Side-chain substitutions in a minibinder against a ubiquitin hydrolase

The starting design was a 79-residue minibinder with three helices and a single strand, modelled with that strand lodged among the strands of ubiquitin carboxyl-terminal hydrolase from Aplysia californica. All structures and binding effects described here were computed, and none was measured.

Target sequence: MASEQRWIPLESNPKVLNKYVHNLGMDAGWNFVDVFGLDPELLAMVPRPAAALVLLFPDDKETVNQLIGEYQSDYPDSLYYTKQTIGNACGTVAIVHALANNENVIPFDAAKHFKTFLEKTKPLNPEERAKHLEQDNLMGAAHGDCAQEGDTQAPSQDEHVKSHFVALVHCNGTLYELDGRKEAPVVHGTTSADTFLEDAAEVVKKFMARDPEI

Starting binder sequence: NEFRRWFRERLEYDIEELKAWLPTEEEKREFVELSREALEYLMEREEFEPMRYYLMAIVPREGFEEAIRFLRELRRRRQ

Computed backbone of the complex, before any changes:
């Protein structure tokens, strides 16, 4: 019986995330929105094409860390992948993955910081990217300001449950799971801009099947 | 239950963010009503199960018109 309110991290709120990404330069014609379910009708509520899917899940069991999909250590240069350091928030890393791999379709204001960060870090390897992100005061300051303004909380059973953010993106017809804690990008098959939302939803269903206690 | 209350509150945030993409108060009002109706209908289905994973998508304004057409169609199906 759920008798107490438990909360997920504030950066899981679309209002907070949208403030963060627009302050960094993401075009106002793009937004984060909630995806309330994975069946066809709930997915049909989501404006298309979706550029990326970001998911937050409890990181309290080893079963949620079992690999589904296949590592691709030799991923293409066009895929932006960064590691996560202890000093980086996992939500920031997931957002960077979602935005950086959509530079070709999402306009970013060149007068704002994300475009500069991306240009500086594109030639770097994932470990170097992670260090630059950790040391980037503007990326950190924008995140901190936005994280303090969340006001909607998800139900949970335990306020001490650690959570983790990952991104699902597509690049050159391949669906990728990008998690800075994993050894490399994870391939989950083929996809396209038009089918990405459904293809990513099938991946999320597999992730949830690892934890049958739903 | 508490999940349904949370989903309703979360929908209100999404509505506030997305209705700015509509130019008239009439269109904003229709969008709000359609969105609330759709979520209530879909949450009342027997196969509806709250997810333990929280999901967000990055989506374009260009896709908004088609999403609204789906919401209108869902209202018609419920008649």
């Amino acid at each position: 019986m759920a008798s107490e309110q438990r909360w997920i991290p504030l950066e899981s709120n679309p209002k907070v995330l949208n403030k963060y990404v627009h302050n960094l330069g993401m075009d106002a014609g793009w937004n984060f929105v909630d995806v309330f379910g994975l069946d066809p009708e709930l997915l049909a509520m989501v404006p298309r094409p979706a550029a990326a899917l970001v998911l937050l899940f409890p990181d309290d069991k080893e079963t949620v860390n079992q690999l589904i999909g296949e590592y691709q250590s030799d991923y293409p240069d066009s895929l932006y992948y960064t590691k996560q350091t202890i000093g980086n928030a996992c939500g920031t890393v997931a957002i960077v993955h979602a935005l950086a791999n959509n530079e070709n379709v999402i306009p970013f204001d060149a007068a704002k910081h994300f475009k500069t960060f991306l240009e500086k870090t594109k030639p770097l390897n994932p470990e170097e990217r992670a260090k630059h992100l950790e040391q980037d005061n503007l990326m950190g300051a924008a995140h901190g300001d936005c994280a303090q303004e969340g006001d909607t909380q998800a139900p949970s059973q335990d306020e001490h449950v650690k959570s983790h953010f990952v991104a699902l993106v597509h690049c050159n017809g391949t669906l990728y799971e990008l998690d800075g804690r994993k050894e490399a990008p994870v391939v989950h098959g083929t996809t396209s801009a038009d089918t990405f939302l459904e293809d990513a939803a099938e991946v999320v269903k597999k992730f949830m099947a690892r934890d049958p206690e739903i | 239950n508490e999940f349904r209350r949370w989903f309703r509150e979360r929908l209100e945030y999404d509505i506030e963010e997305l209705k700015a993409w509509l130019p008239t108060e009439e269109e904003k009002r229709e969008f709000v009503e359609l969105s609330r109706e759709a979520l209530e209908y879909l949450m009342e289905r027997e196969e509806f199960e709250p997810m333990r994973y929280y999901l967000m998508a990055i989506v374009p304004r260009e896709g908004f018109e088609e999403a609204i057409r789906f919401l209108r169609e869902l209202r018609r199906r419920r008649q």

The binder's strand, Tyr54 to Pro60, formed backbone hydrogen bonds with target Asn31, Val33 and Val35 on one side and target Ala51, Ala52, Val54 and Leu56 on the other. The loop leading into it lay near target Met208. The binder's first helix ran past target Phe36 and Asp34 toward Trp30, while its other helices rested against the target helix bearing Glu41 and Met45. Each step below altered the working design, meaning the best design so far, and was judged against it.

Step 1 made D14F in the first helix, where binder Asp14 hydrogen-bonded to the backbone of target Asp34 despite their like charges. The predicted effect was neutral, and the substitution was not kept. The new ring lay against target Val33 and Phe36. Nonpolar contact and relief from repulsion may have offset the lost hydrogen bond.

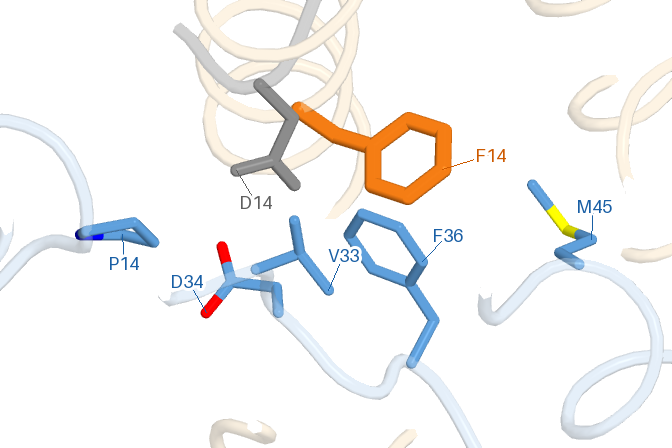
D14F, with the old side chain in gray, the new one in orange, and target residues including Val33, Asp34 and Phe36 in blue. Dashes in these pictures mark polar contacts in a single prediction; some don't hold up in repeat predictions, and the text doesn't count them.

In step 2, W21H replaced a first-helix tryptophan that covered target Gly29, Trp30 and Asn31 and hydrogen-bonded to the backbone of target Ala28. The predicted effect was negative, so Trp21 stayed. Histidine offered only a hydrogen bond to target Asn31, and its smaller ring probably could not cover the same surface.

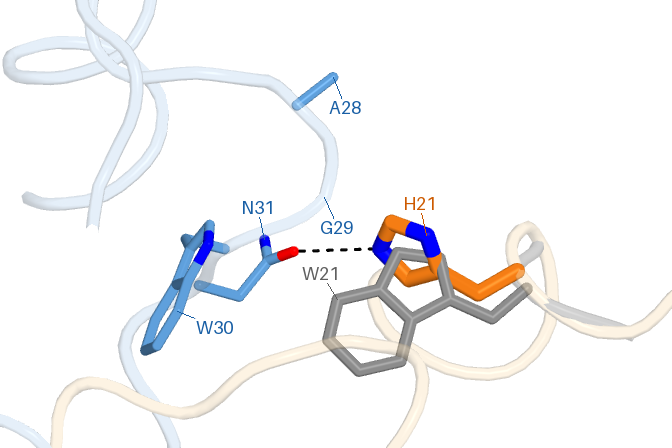
W21H beside target Ala28, Gly29, Trp30 and Asn31.

Step 3, D14V, again removed the binder carboxylate next to target Asp34. With a neutral predicted effect, it left the working design unchanged. Valine touched target Phe36 and gave up the backbone hydrogen bond, apparently another even trade.

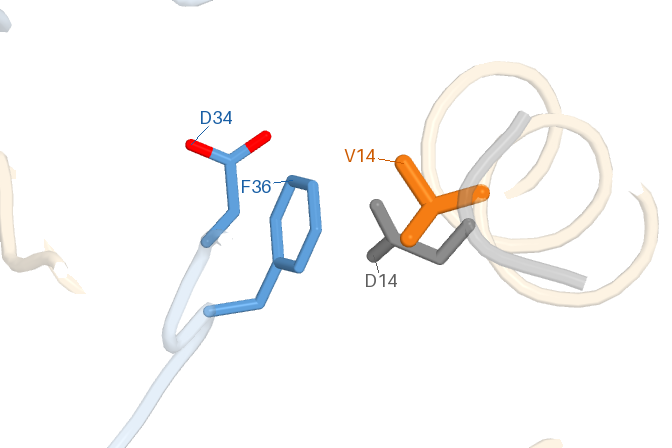
D14V near target Asp34 and Phe36, with the old binder laid onto the new pose.

Step 4 combined L55E and V59F in the strand. Binder Leu55 sat among target Val35, Leu38, Leu53, Leu55 and Val204, while binder Val59 touched target Val33, Pro47 and Ala50. The predicted effect was strongly negative, and both were dropped. Their backbone pairing survived, but glutamate reached only target Val35 and Leu55, and phenylalanine met target Asn31, Phe32, Val33 and Pro47. Burying a charge in a nonpolar pocket was a plausible cost, as was crowding by the ring, but neither substitution was tested alone.

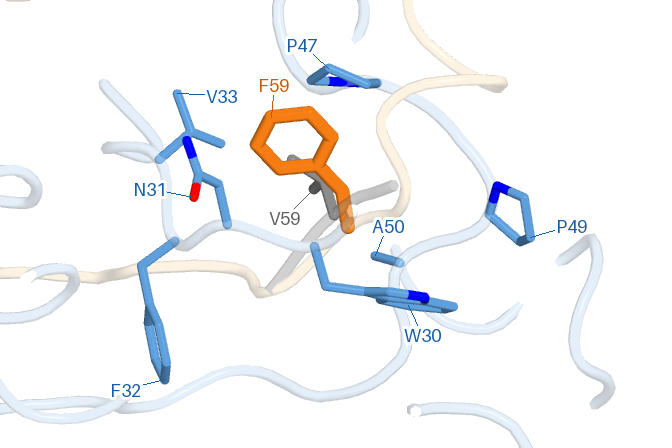
V59F among target Asn31, Phe32, Val33, Pro47 and Ala50.

Step 5 introduced R52P in the loop, where binder Arg52 touched target Ile214. This had a negative predicted effect and was set aside. Proline kept that contact and added target Met208, so its own contacts did not explain the result. Its ring may have restricted the backbone on the approach to the strand.

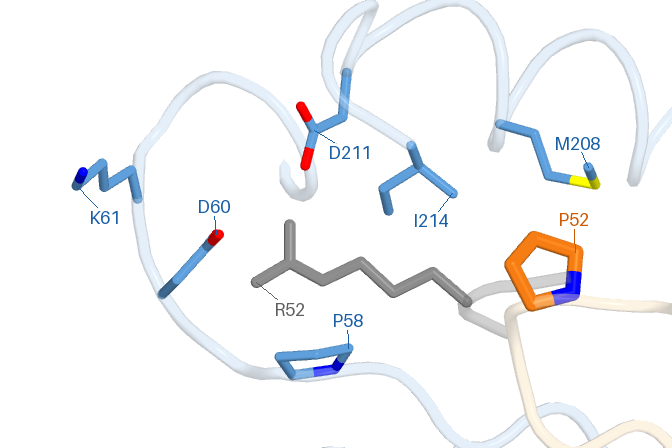
R52P near target Pro58, Met208, Asp211 and Ile214.

Step 6 tried L55Y, replacing the strand leucine in the pocket lined by target Val35, Leu53 and Val204. The predicted effect was neutral, and leucine remained. Tyrosine retained all the same partners, suggesting that the pocket could accept a larger, uncharged side chain without rewarding it.

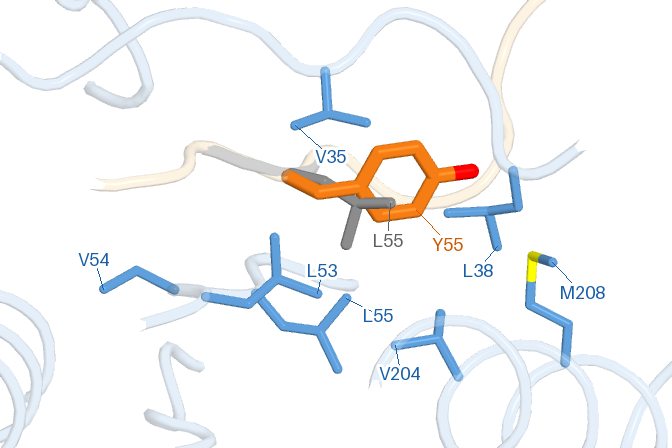
L55Y among target Val35, Leu38, Leu53, Leu55 and Val204.

With W21I, step 7 exchanged the binder tryptophan that lay along target Ala28 to Asn31. A strongly negative predicted effect ruled it out. Isoleucine touched only target Asn31, with no hydrogen bond. Together with the histidine result, this suggested that the site favored a broad, flat ring carrying a hydrogen-bond donor.

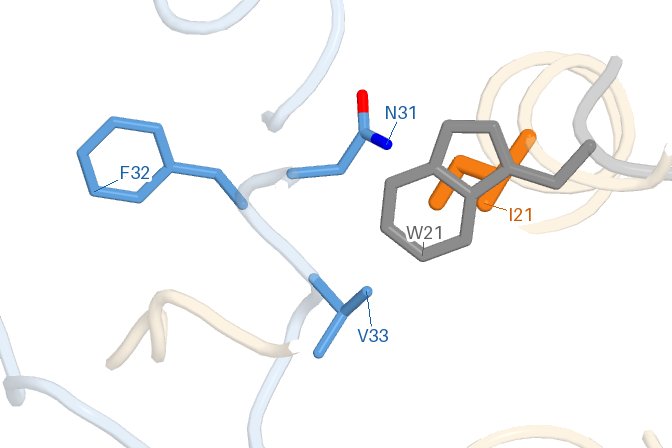
W21I near target Asn31, Phe32 and Val33, with the old binder laid onto the new pose.

Step 8 made M56W in the strand, where methionine reached target Ser12, Pro14, Leu17 and Val33. The predicted effect was negative, and Met56 was retained. Tryptophan kept those partners, added others including target Phe32 and Phe165, and hydrogen-bonded to target Asp34. The first helix, however, lost its hydrogen bonds to target Ser12 and Ala28, so the bulky ring may have displaced its neighbors.

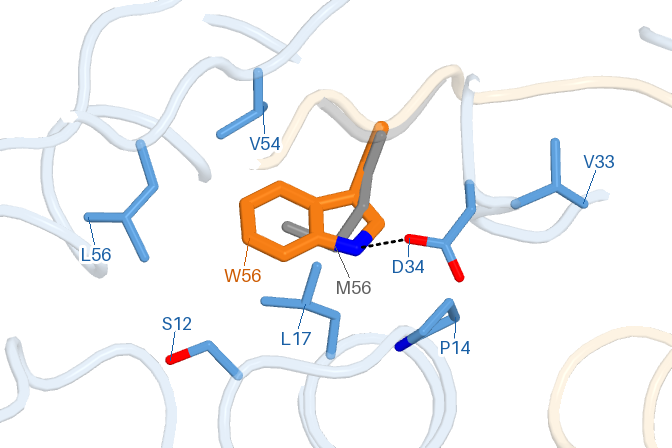
M56W among target Ser12, Pro14, Leu17, Val33 and Asp34.

In step 9, R10F removed a first-helix arginine that formed a salt bridge with target Asp34, bonded to the backbone of target Ser12, and touched target Pro14 and Phe36. The predicted effect proved neutral, and arginine stayed. Phenylalanine settled against target Leu10 and Asn13, where new packing perhaps compensated for the polar interactions.

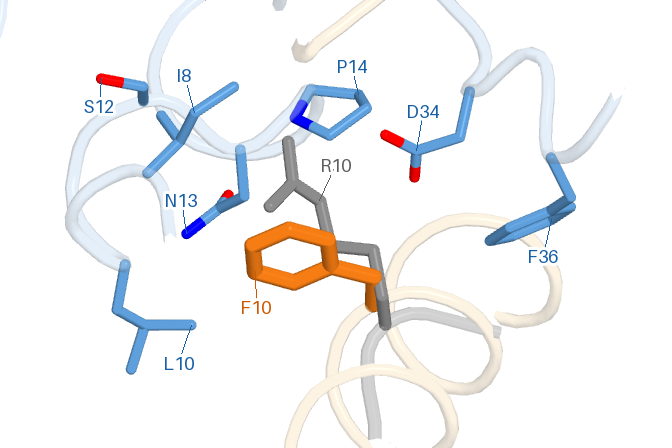
R10F near target Leu10, Ser12, Asn13 and Asp34.

Step 10, A38F, enlarged a second-helix alanine that only grazed target Met45. Its predicted effect was negative, so it was discarded. The ring reached target Leu42 and Met45, but binder Asp14 and Trp21 lost their hydrogen bonds to the target backbone. The added bulk may have shifted how the helices sat.

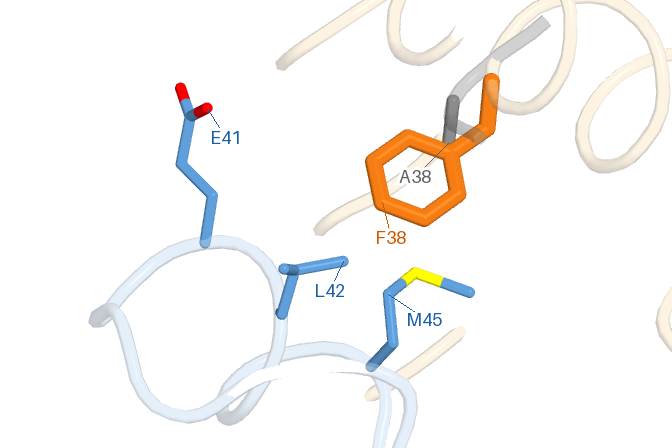
A38F beside target Glu41, Leu42 and Met45.

Step 11 made L11M at a first-helix position resting on target Phe36. The predicted effect was probably negative, and leucine was kept. Methionine touched the same ring, leaving no clear local explanation, although a more flexible side chain generally costs more to hold in place.

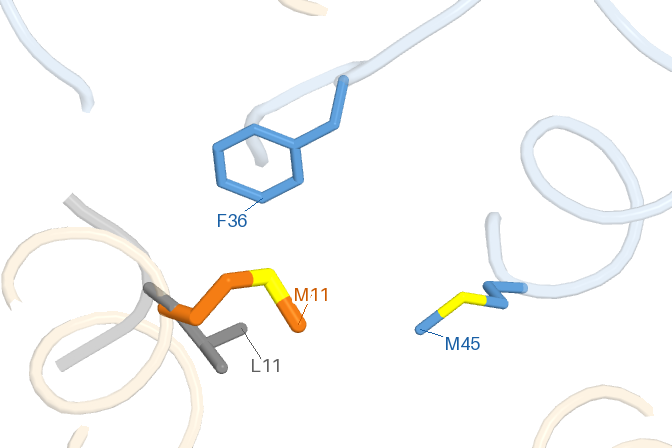
L11M near target Phe36 and Met45.

Step 12 introduced Y53F in the loop. Binder Tyr53 contacted target Leu55, Phe57, Phe207 and Met208 and hydrogen-bonded to the backbone of Phe207. The predicted effect was positive, and this variant became the working design. Phenylalanine gave up the hydrogen bond but kept the packing and added target Pro58. This largely nonpolar patch probably suited a ring with no hydroxyl to bury.

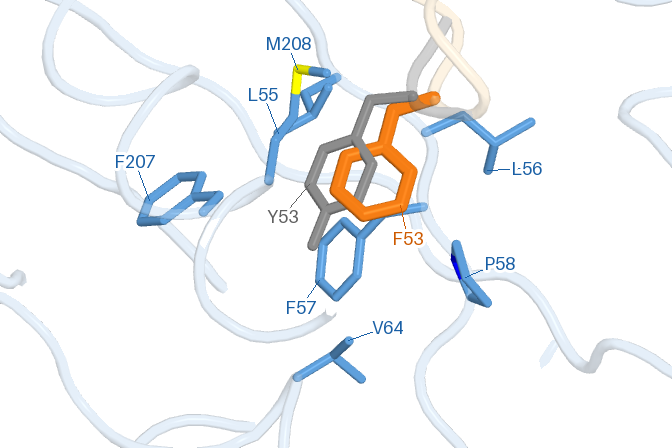
Y53F among target Leu55, Phe57, Pro58, Phe207 and Met208.

Step 13 tried E2R at the start of the first helix, where glutamate touched target Pro155. The charge reversal had a neutral predicted effect and was not carried forward. Arginine formed a salt bridge with target Asp158, but such pairs at the rim of an interface often add little because water competes for both charges.

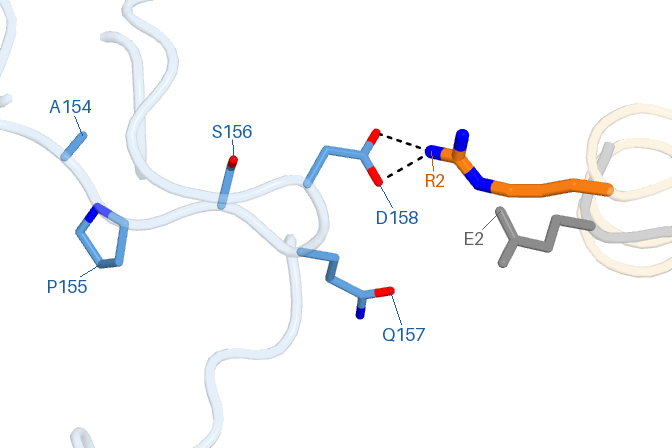
E2R near target Pro155, Gln157 and Asp158.

In step 14, L55I changed the strand leucine, which now contacted target Val35, Leu53, Leu55 and Val204. The predicted effect was negligible, so the working design stood. Isoleucine gained target Leu38 and lost Val204, consistent with a pocket that tolerated several hydrophobic shapes.

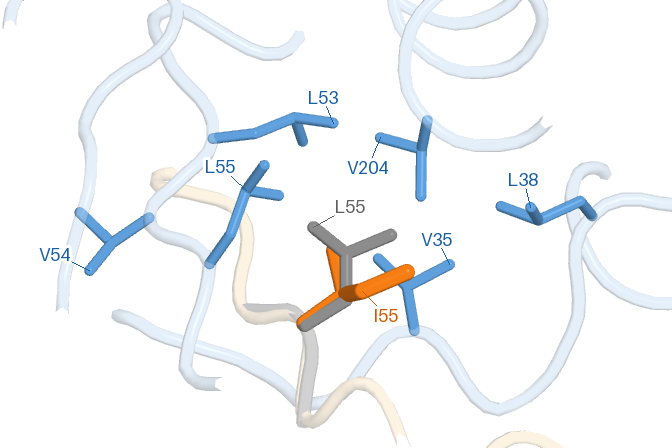
L55I among target Val35, Leu38, Leu53, Leu55 and Val204.

Step 15 made D14Y, where binder Asp14 touched target Val33 and Asp34 and still bonded to the latter's backbone. Once more the predicted effect was neutral, and aspartate stayed. Tyrosine extended to target Phe36 and Met45, hydrogen-bonding to the Met45 backbone. Quite different side chains thus seemed to find contacts of similar worth here.

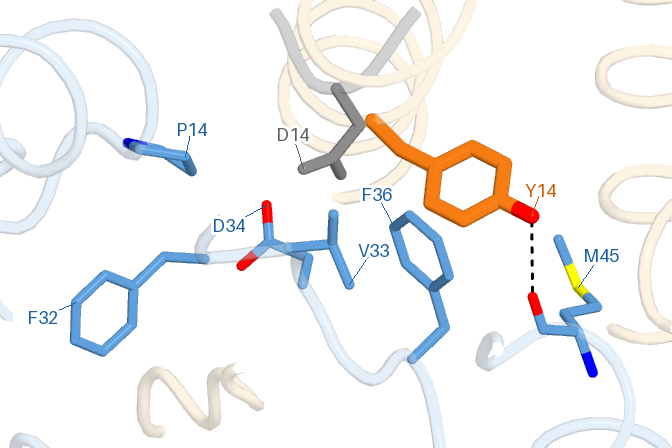
D14Y near target Val33, Asp34, Phe36 and Met45.

Step 16, L39Y, replaced a second-helix leucine lying against target Phe36. The predicted effect was neither positive nor negative, and the substitution was left out. Tyrosine found no stable partner on the target, which suggested that the leucine's contact had contributed little.

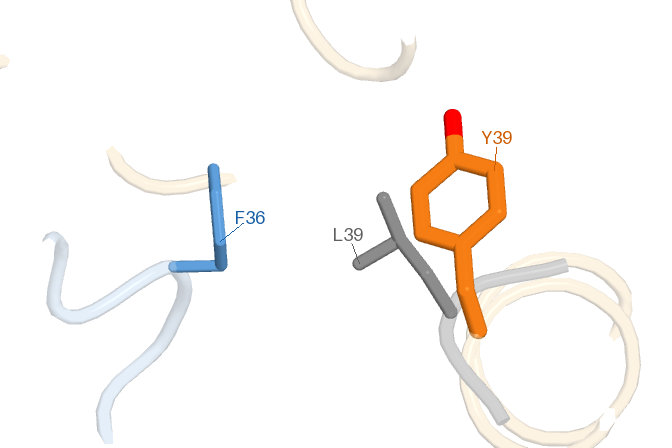
L39Y with target Phe36.

Step 17 paired E17A in the first helix with Y54I in the strand. Binder Glu17 touched target Lys15 and hydrogen-bonded to target Asn18, while binder Tyr54 lay against target Ile8 and Leu56. The predicted effect was slightly positive, and both entered the working design. Alanine only brushed target Asn18 and Asn31, and isoleucine preserved the tyrosine's contacts and backbone pairing. The contacts did not explain the gain, and neither substitution could be credited separately.

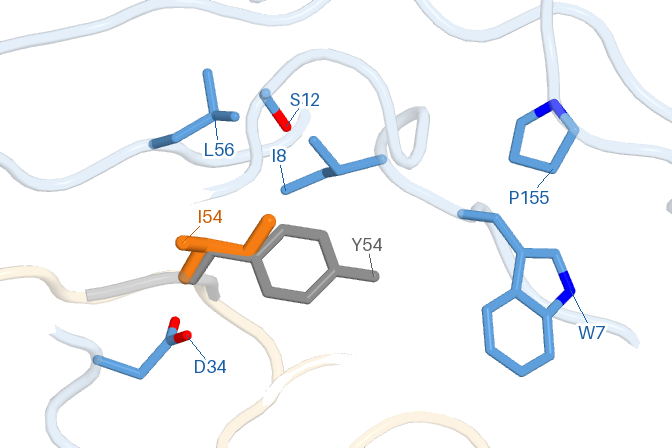
Y54I near target Trp7, Ile8 and Leu56.

Step 18 made E2Q at a first-helix glutamate that by then had no persistent target contact. A neutral predicted effect left Glu2 in place. Glutamine touched target Pro155, but, as with arginine, a contact at this tip of the helix appeared to matter little.

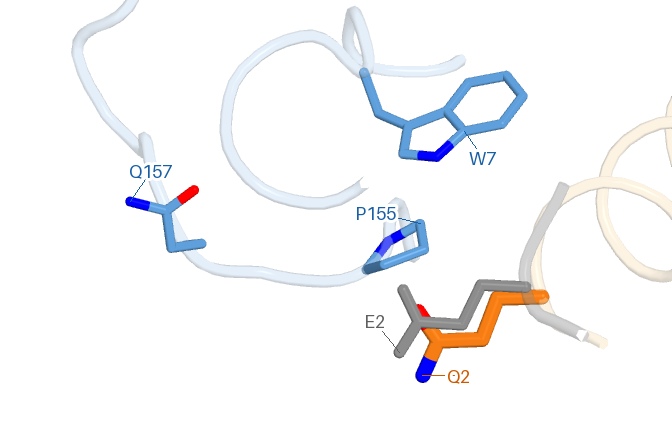
E2Q near target Trp7, Pro155 and Gln157.

In step 19, E49L replaced a loop glutamate that had no regular partner on the target. The predicted effect was slightly positive, and the substitution was kept. Leucine nestled against target Phe36, Leu38 and Met208, and its backbone hydrogen-bonded to that of Phe36. Meanwhile binder Arg45 lost its salt bridges to target Asp39 and Glu41, and binder Glu46 came close to those acids. Better anchoring of the loop may have been partly offset by poorer charge pairing.

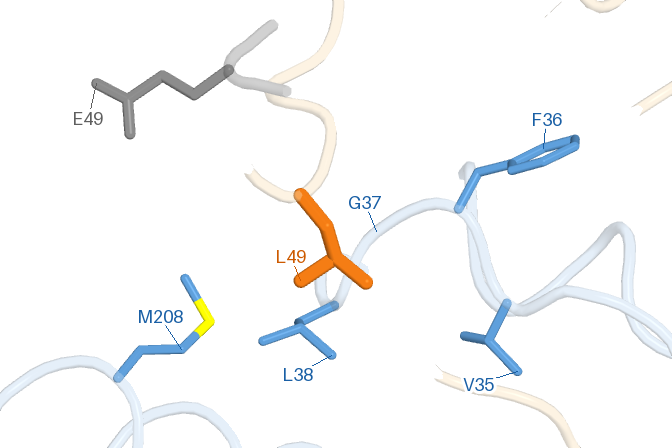
E49L near target Phe36, Leu38 and Met208, with the old binder laid onto the new pose.

The best design of the series carried E17A, E49L, Y53F and Y54I. Their combined predicted effect relative to the start was strongly positive, and the interface was modelled with confidence.

Final binder sequence: NEFRRWFRERLEYDIEALKAWLPTEEEKREFVELSREALEYLMEREEFLPMRFILMAIVPREGFEEAIRFLRELRRRRQ

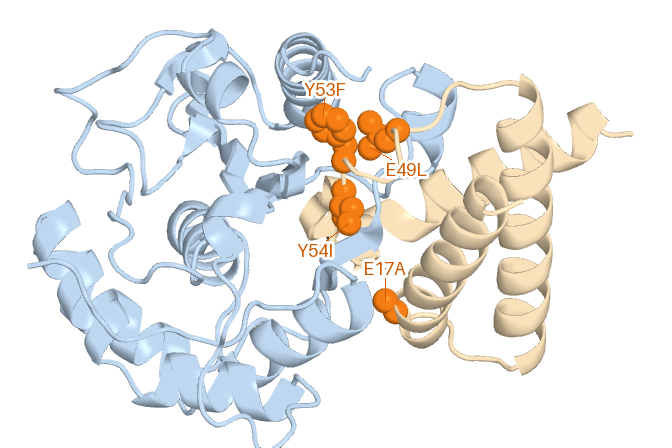
The whole final complex, with the target in pale blue, the binder in pale orange, and side chains that differ from the start as orange spheres.

Taken together, the predictions favored a binder whose strand, at positions 54 to 60, paired with the target backbone along both edges and presented hydrophobic side chains. Binder position 55 accepted leucine, isoleucine or tyrosine, while position 56 did better with methionine than tryptophan. In the binder's loop, the predictions favored phenylalanine at 53 and, more modestly, leucine at 49, both on the nonpolar surface around target Met208. In the first helix they favored tryptophan at 21, spread over target Gly29 to Asn31, and probably leucine at 11 against target Phe36. Alanine at 17 and isoleucine at 54 were supported only as a pair, and binder positions 2, 10, 14 and 39 tolerated every replacement tried.

The predictions argued against a smaller side chain at binder position 21, proline at 52, large rings at 38 or 56, and glutamate at 55 combined with phenylalanine at 59. Extra contacts alone were no guide to predicted binding, which was best served by keeping the tryptophan and the paired strand and by placing nonpolar side chains where the loop met nonpolar target surface.